Side-chain edits at the interface of a nanobody with an MmcQ-like protein

The starting design was a 122-residue nanobody (VHH) that sat against a helical surface of an MmcQ-like protein, with its CDR3 reaching across to the neighbouring loops. All structures and binding outcomes described here were computed, not measured.

Target sequence: MTRDEVIAWCLAQPGAVETYPFGEHVLVVKVTGKAFAYIGFAENSIALRCGVTAEEAAAVRARHPDAMRPMGYQSRHGWNTITLDSSIPDAELQELLAASYDHARS

Starting nanobody: QVQLVESGGGLVQAGGSLRLSCAASGRTSSINIMAWFRRAPGKEREFVAAIIWSRGVTYYTDSVKGRFTISRDHAKNTVSLQMNSLRPEDTAVYYCAAYYYDSSRNVLRWSWGQGTRVTVSA

Residues are numbered sequentially along each chain, not by an antibody scheme. On the helical surface, the nanobody's CDR1 placed N32 against target D4 and I33 against D4 and I7. From CDR2, I52 lay against target D4 and E5, R55 formed a salt bridge with E5, and Y59 covered E5, A8 and W9. Framework F47 rested on target L11 and A12, and framework R45 paired with target E18 in a strand. In CDR3, Y99, V107 and L108 gathered around target F41, R105 paired with target E24, and W110 lay on target L11 while hydrogen bonding to Y20. Each round edited the best design so far, called the parent, and was compared with it.

Round 1 tested Y59D/L108Y. Binder Y59 had covered target E5, A8 and W9, and binder L108 had touched target F41. The predicted effect on binding was strongly detrimental, and the parent was kept. The variant could not be placed reliably on the target. Aspartate would remove an aromatic surface and bring a negative charge near target E5, although the bulkier tyrosine at 108 may also have contributed.

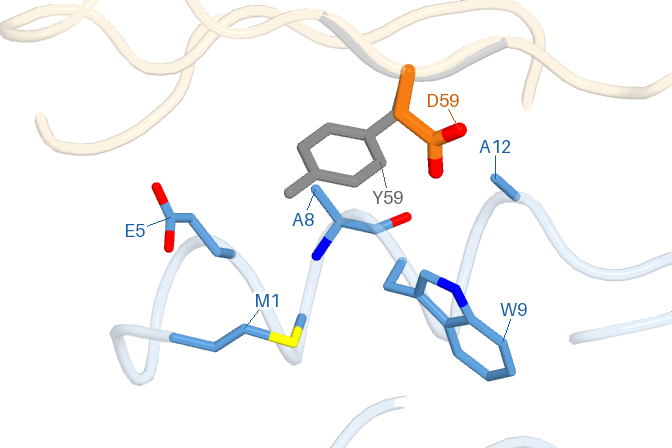
Y59D laid onto the parent's pose near target E5, A8 and W9, with the old side chain in gray, the new one in orange and target residues in blue. In every panel, a dashed line is a polar contact in that particular model; the text follows the consensus of the predictions, so the two can differ.

Round 2 combined A50Y/Y59L in CDR2, where A50 had only grazed target A8, a residue also covered by binder Y59. Predicted binding worsened greatly, and both edits were dropped. No dependable pose emerged. A tyrosine may not fit the space of an alanine so close to the helix, but its effect could not be separated from the loss of the ring at 59.

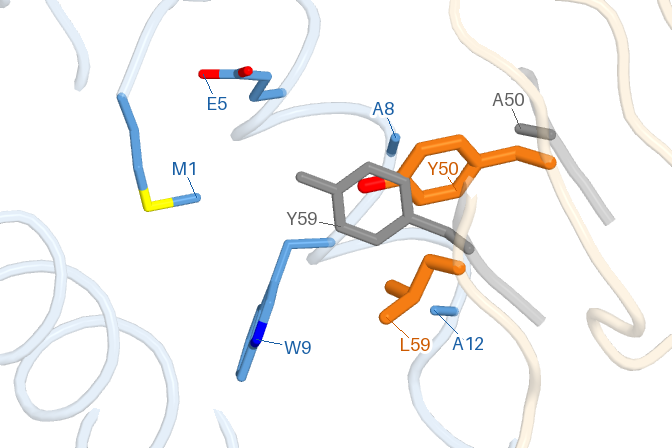
A50Y and Y59L beside target E5, A8, W9 and A12.

Round 3 introduced I33F/L108I. Binder I33 had rested on target D4 and I7, and binder L108 on target F41. According to the prediction, the pair made the nanobody worse at holding the target, so the parent stayed. F33 kept only target I7, whereas I108 reached target Y20, L27 and F41. Binder Y101 also met target F41, and binder N106 gained a backbone hydrogen bond to target H25. A poor fit of the larger ring at 33 may have outweighed these gains, though neither edit was tested alone.

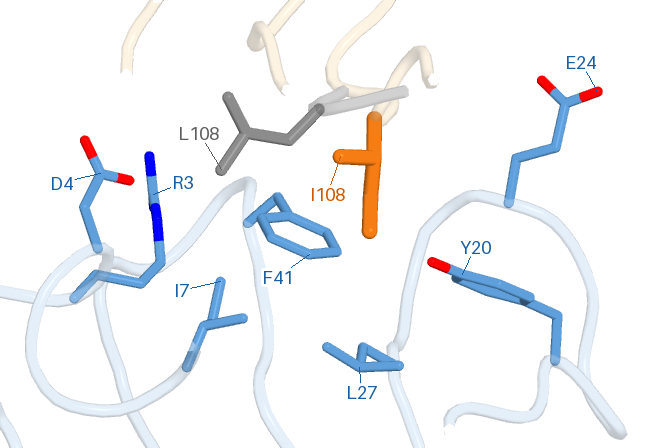
L108I with target Y20, L27 and F41.

Round 4 placed two positive charges with Y59R/V107K. Binder Y59 had lain along the target helix, and binder V107 against target E24, H25 and F41. The edits appeared to leave predicted affinity far lower and were discarded. The model found no convincing arrangement of the complex. Both sites lay beside target glutamates, which suggests that opposite charge could not make up for the lost packing at one site or both.

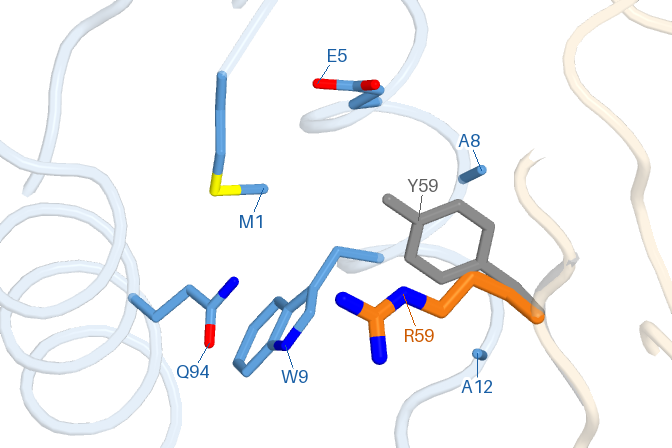
Y59R superimposed on the parent's pose, near target E5, A8, W9 and A12.

Round 5 made Y99V/N106L in CDR3. Y99 had contacted target I7 and F41, while N106 had brushed target H25, F41 and A42. The computed binding call was about unchanged, and the parent was retained. V99 had no persistent contact, but L106 leaned on target A42 and made a backbone hydrogen bond to H25. Binder R105 gained a similar bond to H25, and binder Y101 lay against target F41 and bonded to its backbone. Losses and gains may have cancelled.

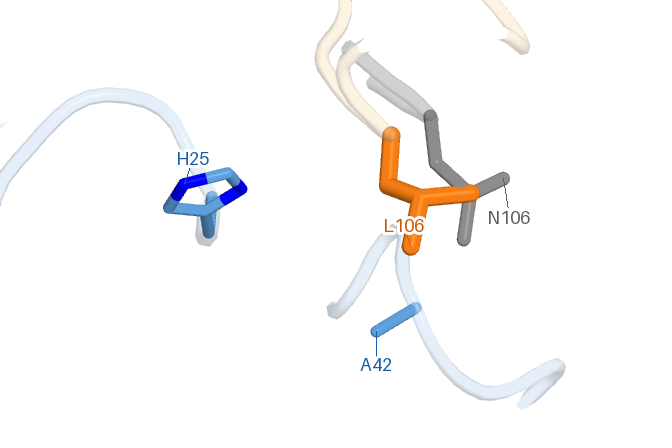
N106L next to target H25 and A42.

Round 6 tested N32R/R55N. Binder N32 had touched and hydrogen bonded to target D4, and binder R55 had formed a salt bridge with target E5. Swapping in the pair gave a stronger predicted binder, which became the parent. R32 lay against D4, though close to the like charge of target R3, and N55 hydrogen bonded to E5. Binder W110 gained packing and a hydrogen bond with target E18. Arginine plausibly suited the acidic D4, but the gain could not be assigned to either edit.

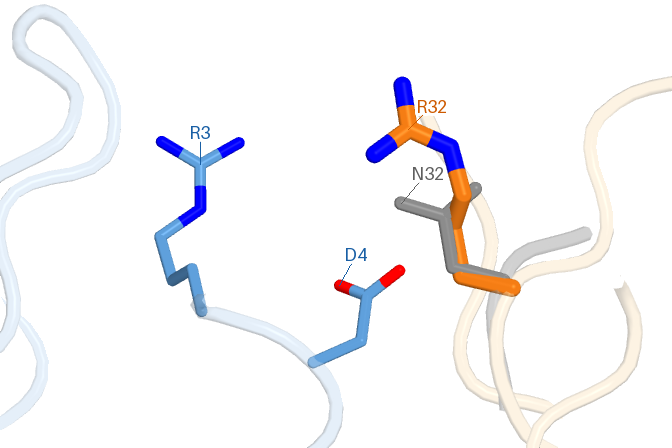
N32R beside target R3 and D4.

Round 7 made the single edit Y99L, at a tyrosine that in this parent touched target I7. The modelled effect on binding was favorable, and the edit was carried forward. Leucine kept the I7 contact. Elsewhere, binder R45 regained its salt bridge with target E18, while binder W110 lost its hydrogen bond to that residue. A smaller hydrophobic side chain that still reached the target may have let the surrounding interface settle better.

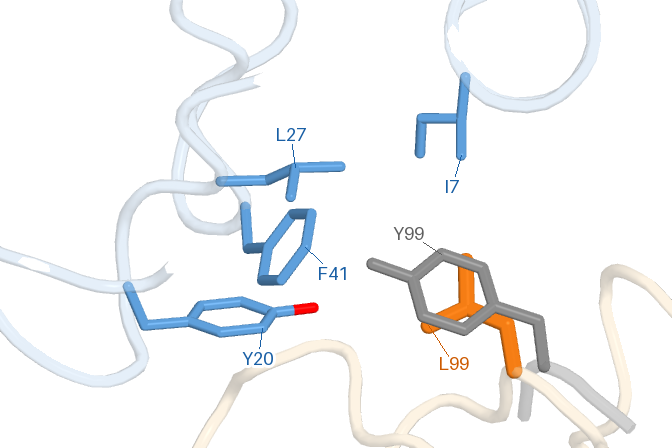
Y99L among target I7, Y20, L27 and F41.

Round 8 tested I33H in CDR1, where isoleucine had sat against target D4 and I7. Binding was predicted to worsen sharply, and I33 was kept. The variant had no trustworthy pose. A polar ring was probably a poor substitute for a branched aliphatic group beside target I7, consistent with the result for the pair containing I33F.

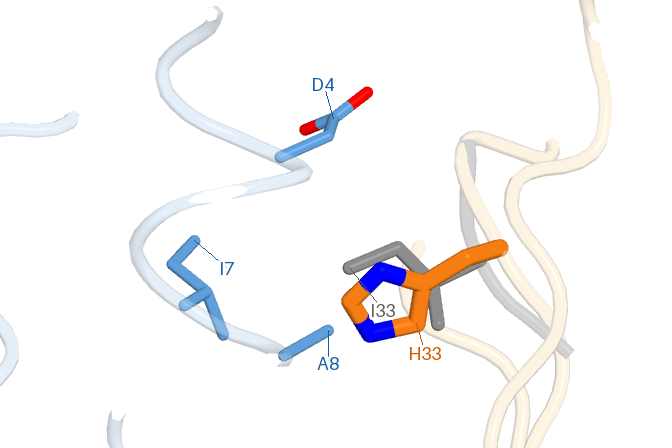
I33H with target D4, I7 and A8.

Round 9 introduced Y59V, replacing the ring that spanned target E5, A8 and W9. According to the prediction, this made the nanobody worse at holding the target, and the edit was set aside. Valine touched only A8. It was apparently too short to reach across the helix to E5 and the indole of W9.

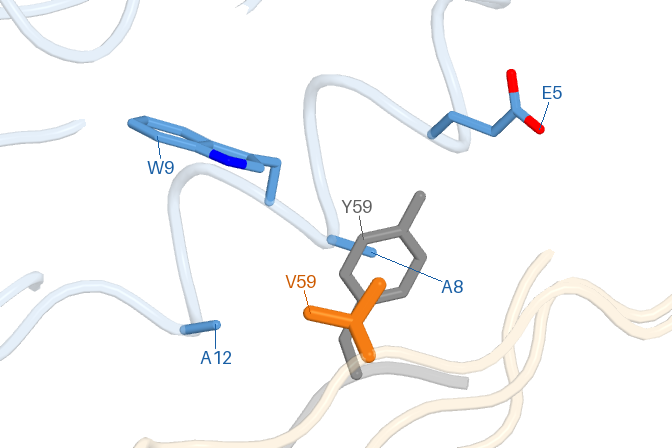
Y59V facing target E5, A8, W9 and A12.

Round 10 made I52K in CDR2, at an isoleucine lying against target D4 and E5. The edit seemed to leave computed affinity much lower, so the parent stood. No reliable binding mode was found. Although lysine complements both neighbours in charge, the site probably depended on a compact nonpolar side chain fitting against the helix.

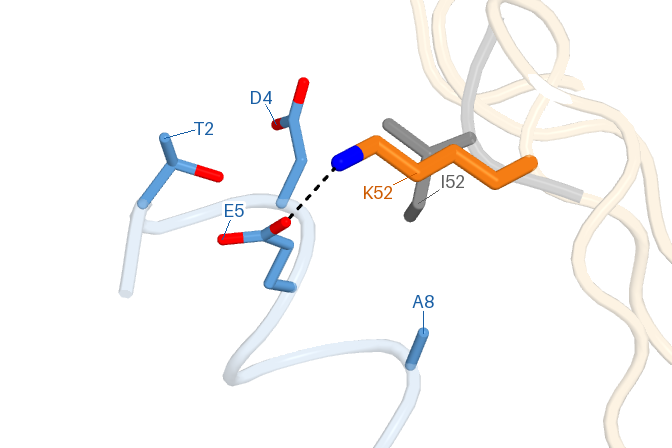
I52K near target T2, D4, E5 and A8.

Round 11 tested V107I in CDR3, where the parent's valine contacted target E24 and H25. Predicted binding was improved relative to the parent, and the variant took its place. Isoleucine kept both contacts and also reached target F41 and A42. Its extra carbon likely filled space between the two target loops while preserving the branched shape of valine.

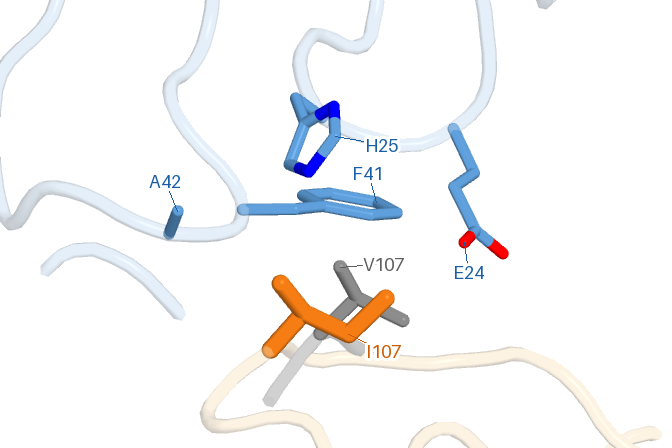
V107I with target E24, H25, F41 and A42.

Round 12 shortened the adjacent binder residue with N106S. The asparagine had only skimmed target F41 and A42. Swapping in serine left an about equally good predicted binder, and it was not adopted. Serine made the same marginal contacts, suggesting that the amide had contributed little.

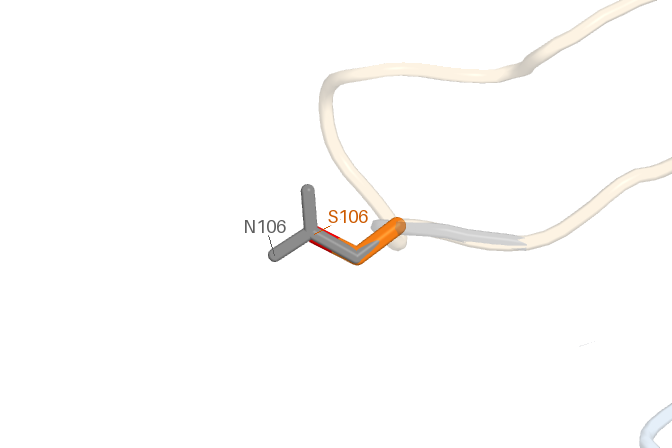
N106S, with no target residue near enough to be drawn.

Round 13 lengthened that side chain, at the fringe of target F41 and A42, with N106Q. The predicted effect on binding was essentially neutral, and N106 remained. Glutamine engaged the target no more closely, so this side chain probably lay mostly outside the interface.

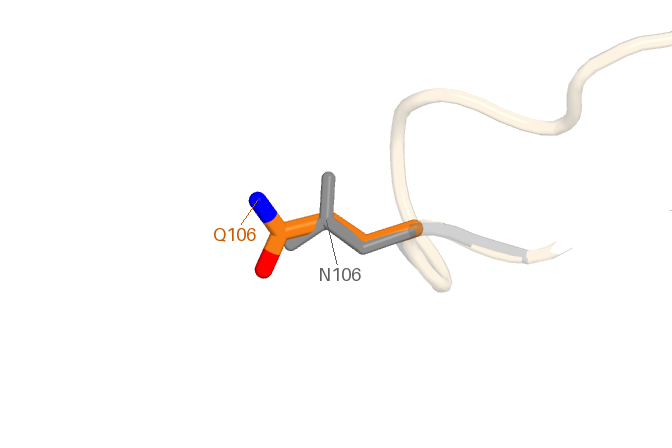
N106Q, with no target residue within drawing range.

Round 14 tested R109L in CDR3, at an arginine that by now formed a salt bridge with target E24. Modelled binding roughly held, and the parent was unchanged. Leucine made only glancing contact with E24. The bridge may have been worth little because it was exposed to solvent, or because binder R105 could pair with the same glutamate.

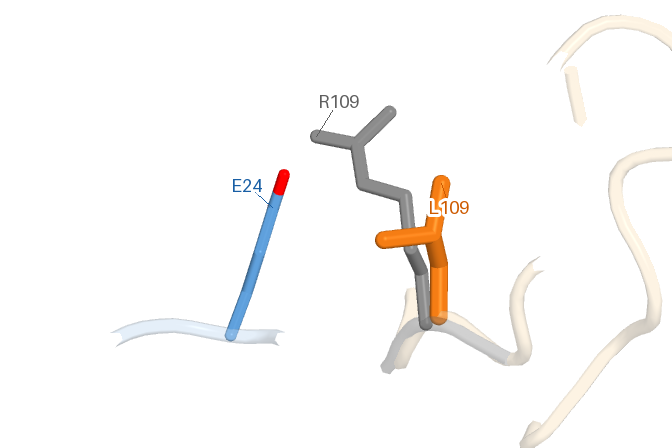
R109L beside target E24.

Round 15 made Y59L on its own, at the tyrosine covering target E5, A8 and W9. The prediction had the nanobody far worse at holding the target, and Y59 stayed. Leucine retained A8 and W9 but lost E5, and the salt bridge from binder R109 to target E24 also disappeared. Hydrophobicity alone seemed unable to replace the long, flat tyrosine. The contacts did not explain why leucine cost more than valine had in an earlier parent.

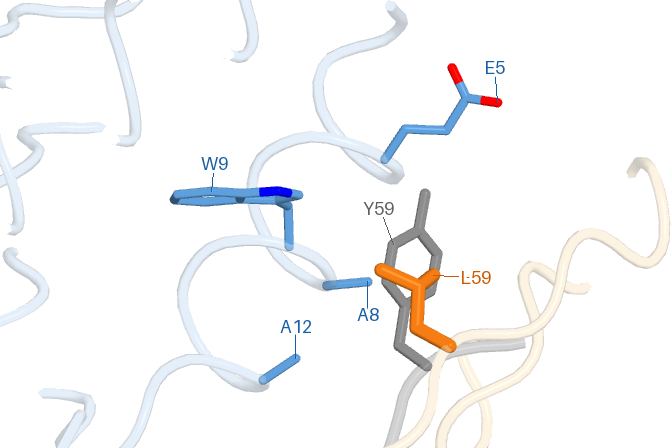
Y59L facing target E5, A8, W9 and A12.

Round 16 combined R32N/V57I. In this parent, binder R32 lay against target D4 and formed a salt bridge with it, still near target R3, while binder V57 had no lasting contact. The pair appeared to leave expected affinity lower and was dropped. N32 touched D4 with a hydrogen bond in place of the bridge, and I57 just reached target E5. Either the lost charge or the added bulk at 57 could have been responsible.

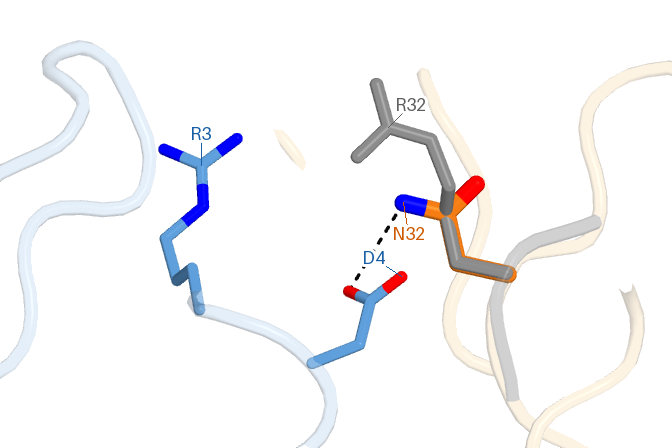
R32N next to target R3 and D4.

Round 17 introduced L99E/W110V in CDR3. L99 now rested on target F41, and W110 lay against target L11 and F41 and hydrogen bonded to Y20. The computed call was greatly weakened binding, so the parent was kept. The variant could not be positioned with any certainty. A carboxylate in a hydrophobic patch and the loss of the large indole were both plausible causes.

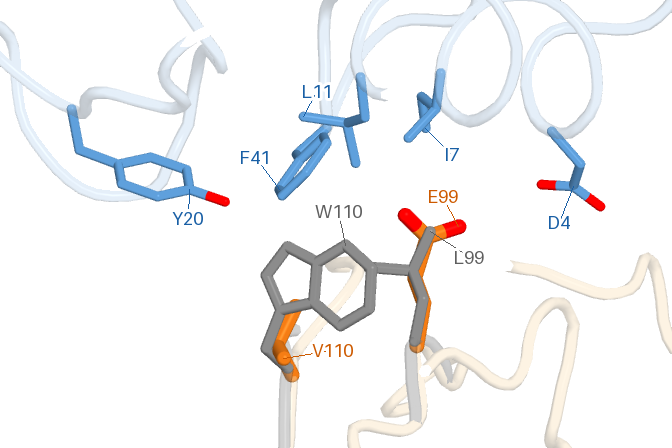
L99E and W110V laid onto the parent's pose, near target I7, L11, Y20 and F41.

Round 18 tested R32H, at the arginine paired with target D4 and close to target R3. Swapping in histidine was predicted to leave about as good a binder, and R32 was retained. H32 touched D4 and hydrogen bonded to it. The salt bridge therefore seemed dispensable, perhaps because repulsion from R3 offset it. Asparagine had made the same contacts as histidine, so loss of the bridge alone was unlikely to explain round 16.

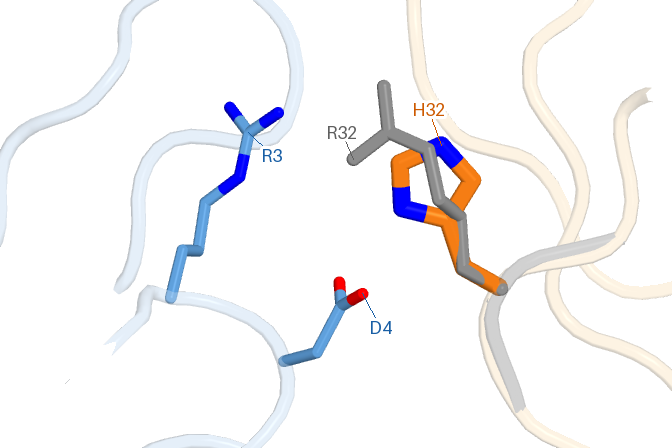
R32H with target R3 and D4.

The best design overall was the parent established in round 11. It carried N32R/R55N/Y99L/V107I, had a confidently modelled interface, and was predicted to bind far better than the starting nanobody.

Final nanobody: QVQLVESGGGLVQAGGSLRLSCAASGRTSSIRIMAWFRRAPGKEREFVAAIIWSNGVTYYTDSVKGRFTISRDHAKNTVSLQMNSLRPEDTAVYYCAALYYDSSRNILRWSWGQGTRVTVSA

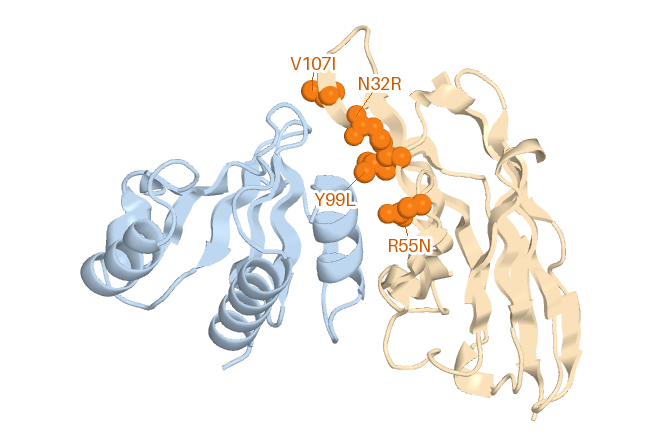
The whole final complex, with the target in pale blue, the nanobody in pale orange and the side chains that differ from the start as orange spheres.

Against this target, the predictions favored close packing over added charge. Along the target helix, they favored tyrosine at binder position 59 to span E5, A8 and W9, and isoleucines at binder positions 33 and 52 against D4, E5 and I7. Around target F41 and the nearby loop, they favored aliphatic side chains of suitable size, with leucine at binder position 99 and isoleucine at 107 each giving a gain alone. Binder L108 and W110 completed this patch but were changed only in pairs, and the contacts of binder R45, F47 and R105 were never tested by an edit.

The predictions were more tolerant at the rim. Binder position 32 accepted arginine or histidine facing target D4, position 106 accepted shorter or longer polar residues, and position 109 did not need its charge. They argued against aliphatic replacements at 59, histidine at 33 and lysine at 52. With less certainty, because the edits came in pairs, they also disfavored charge at 59, 99 or 107, aromatic bulk at 33, 50 or 108, and a small residue at 110. Even beside the target's acidic residues, a well-fitting uncharged side chain was generally predicted to be worth keeping.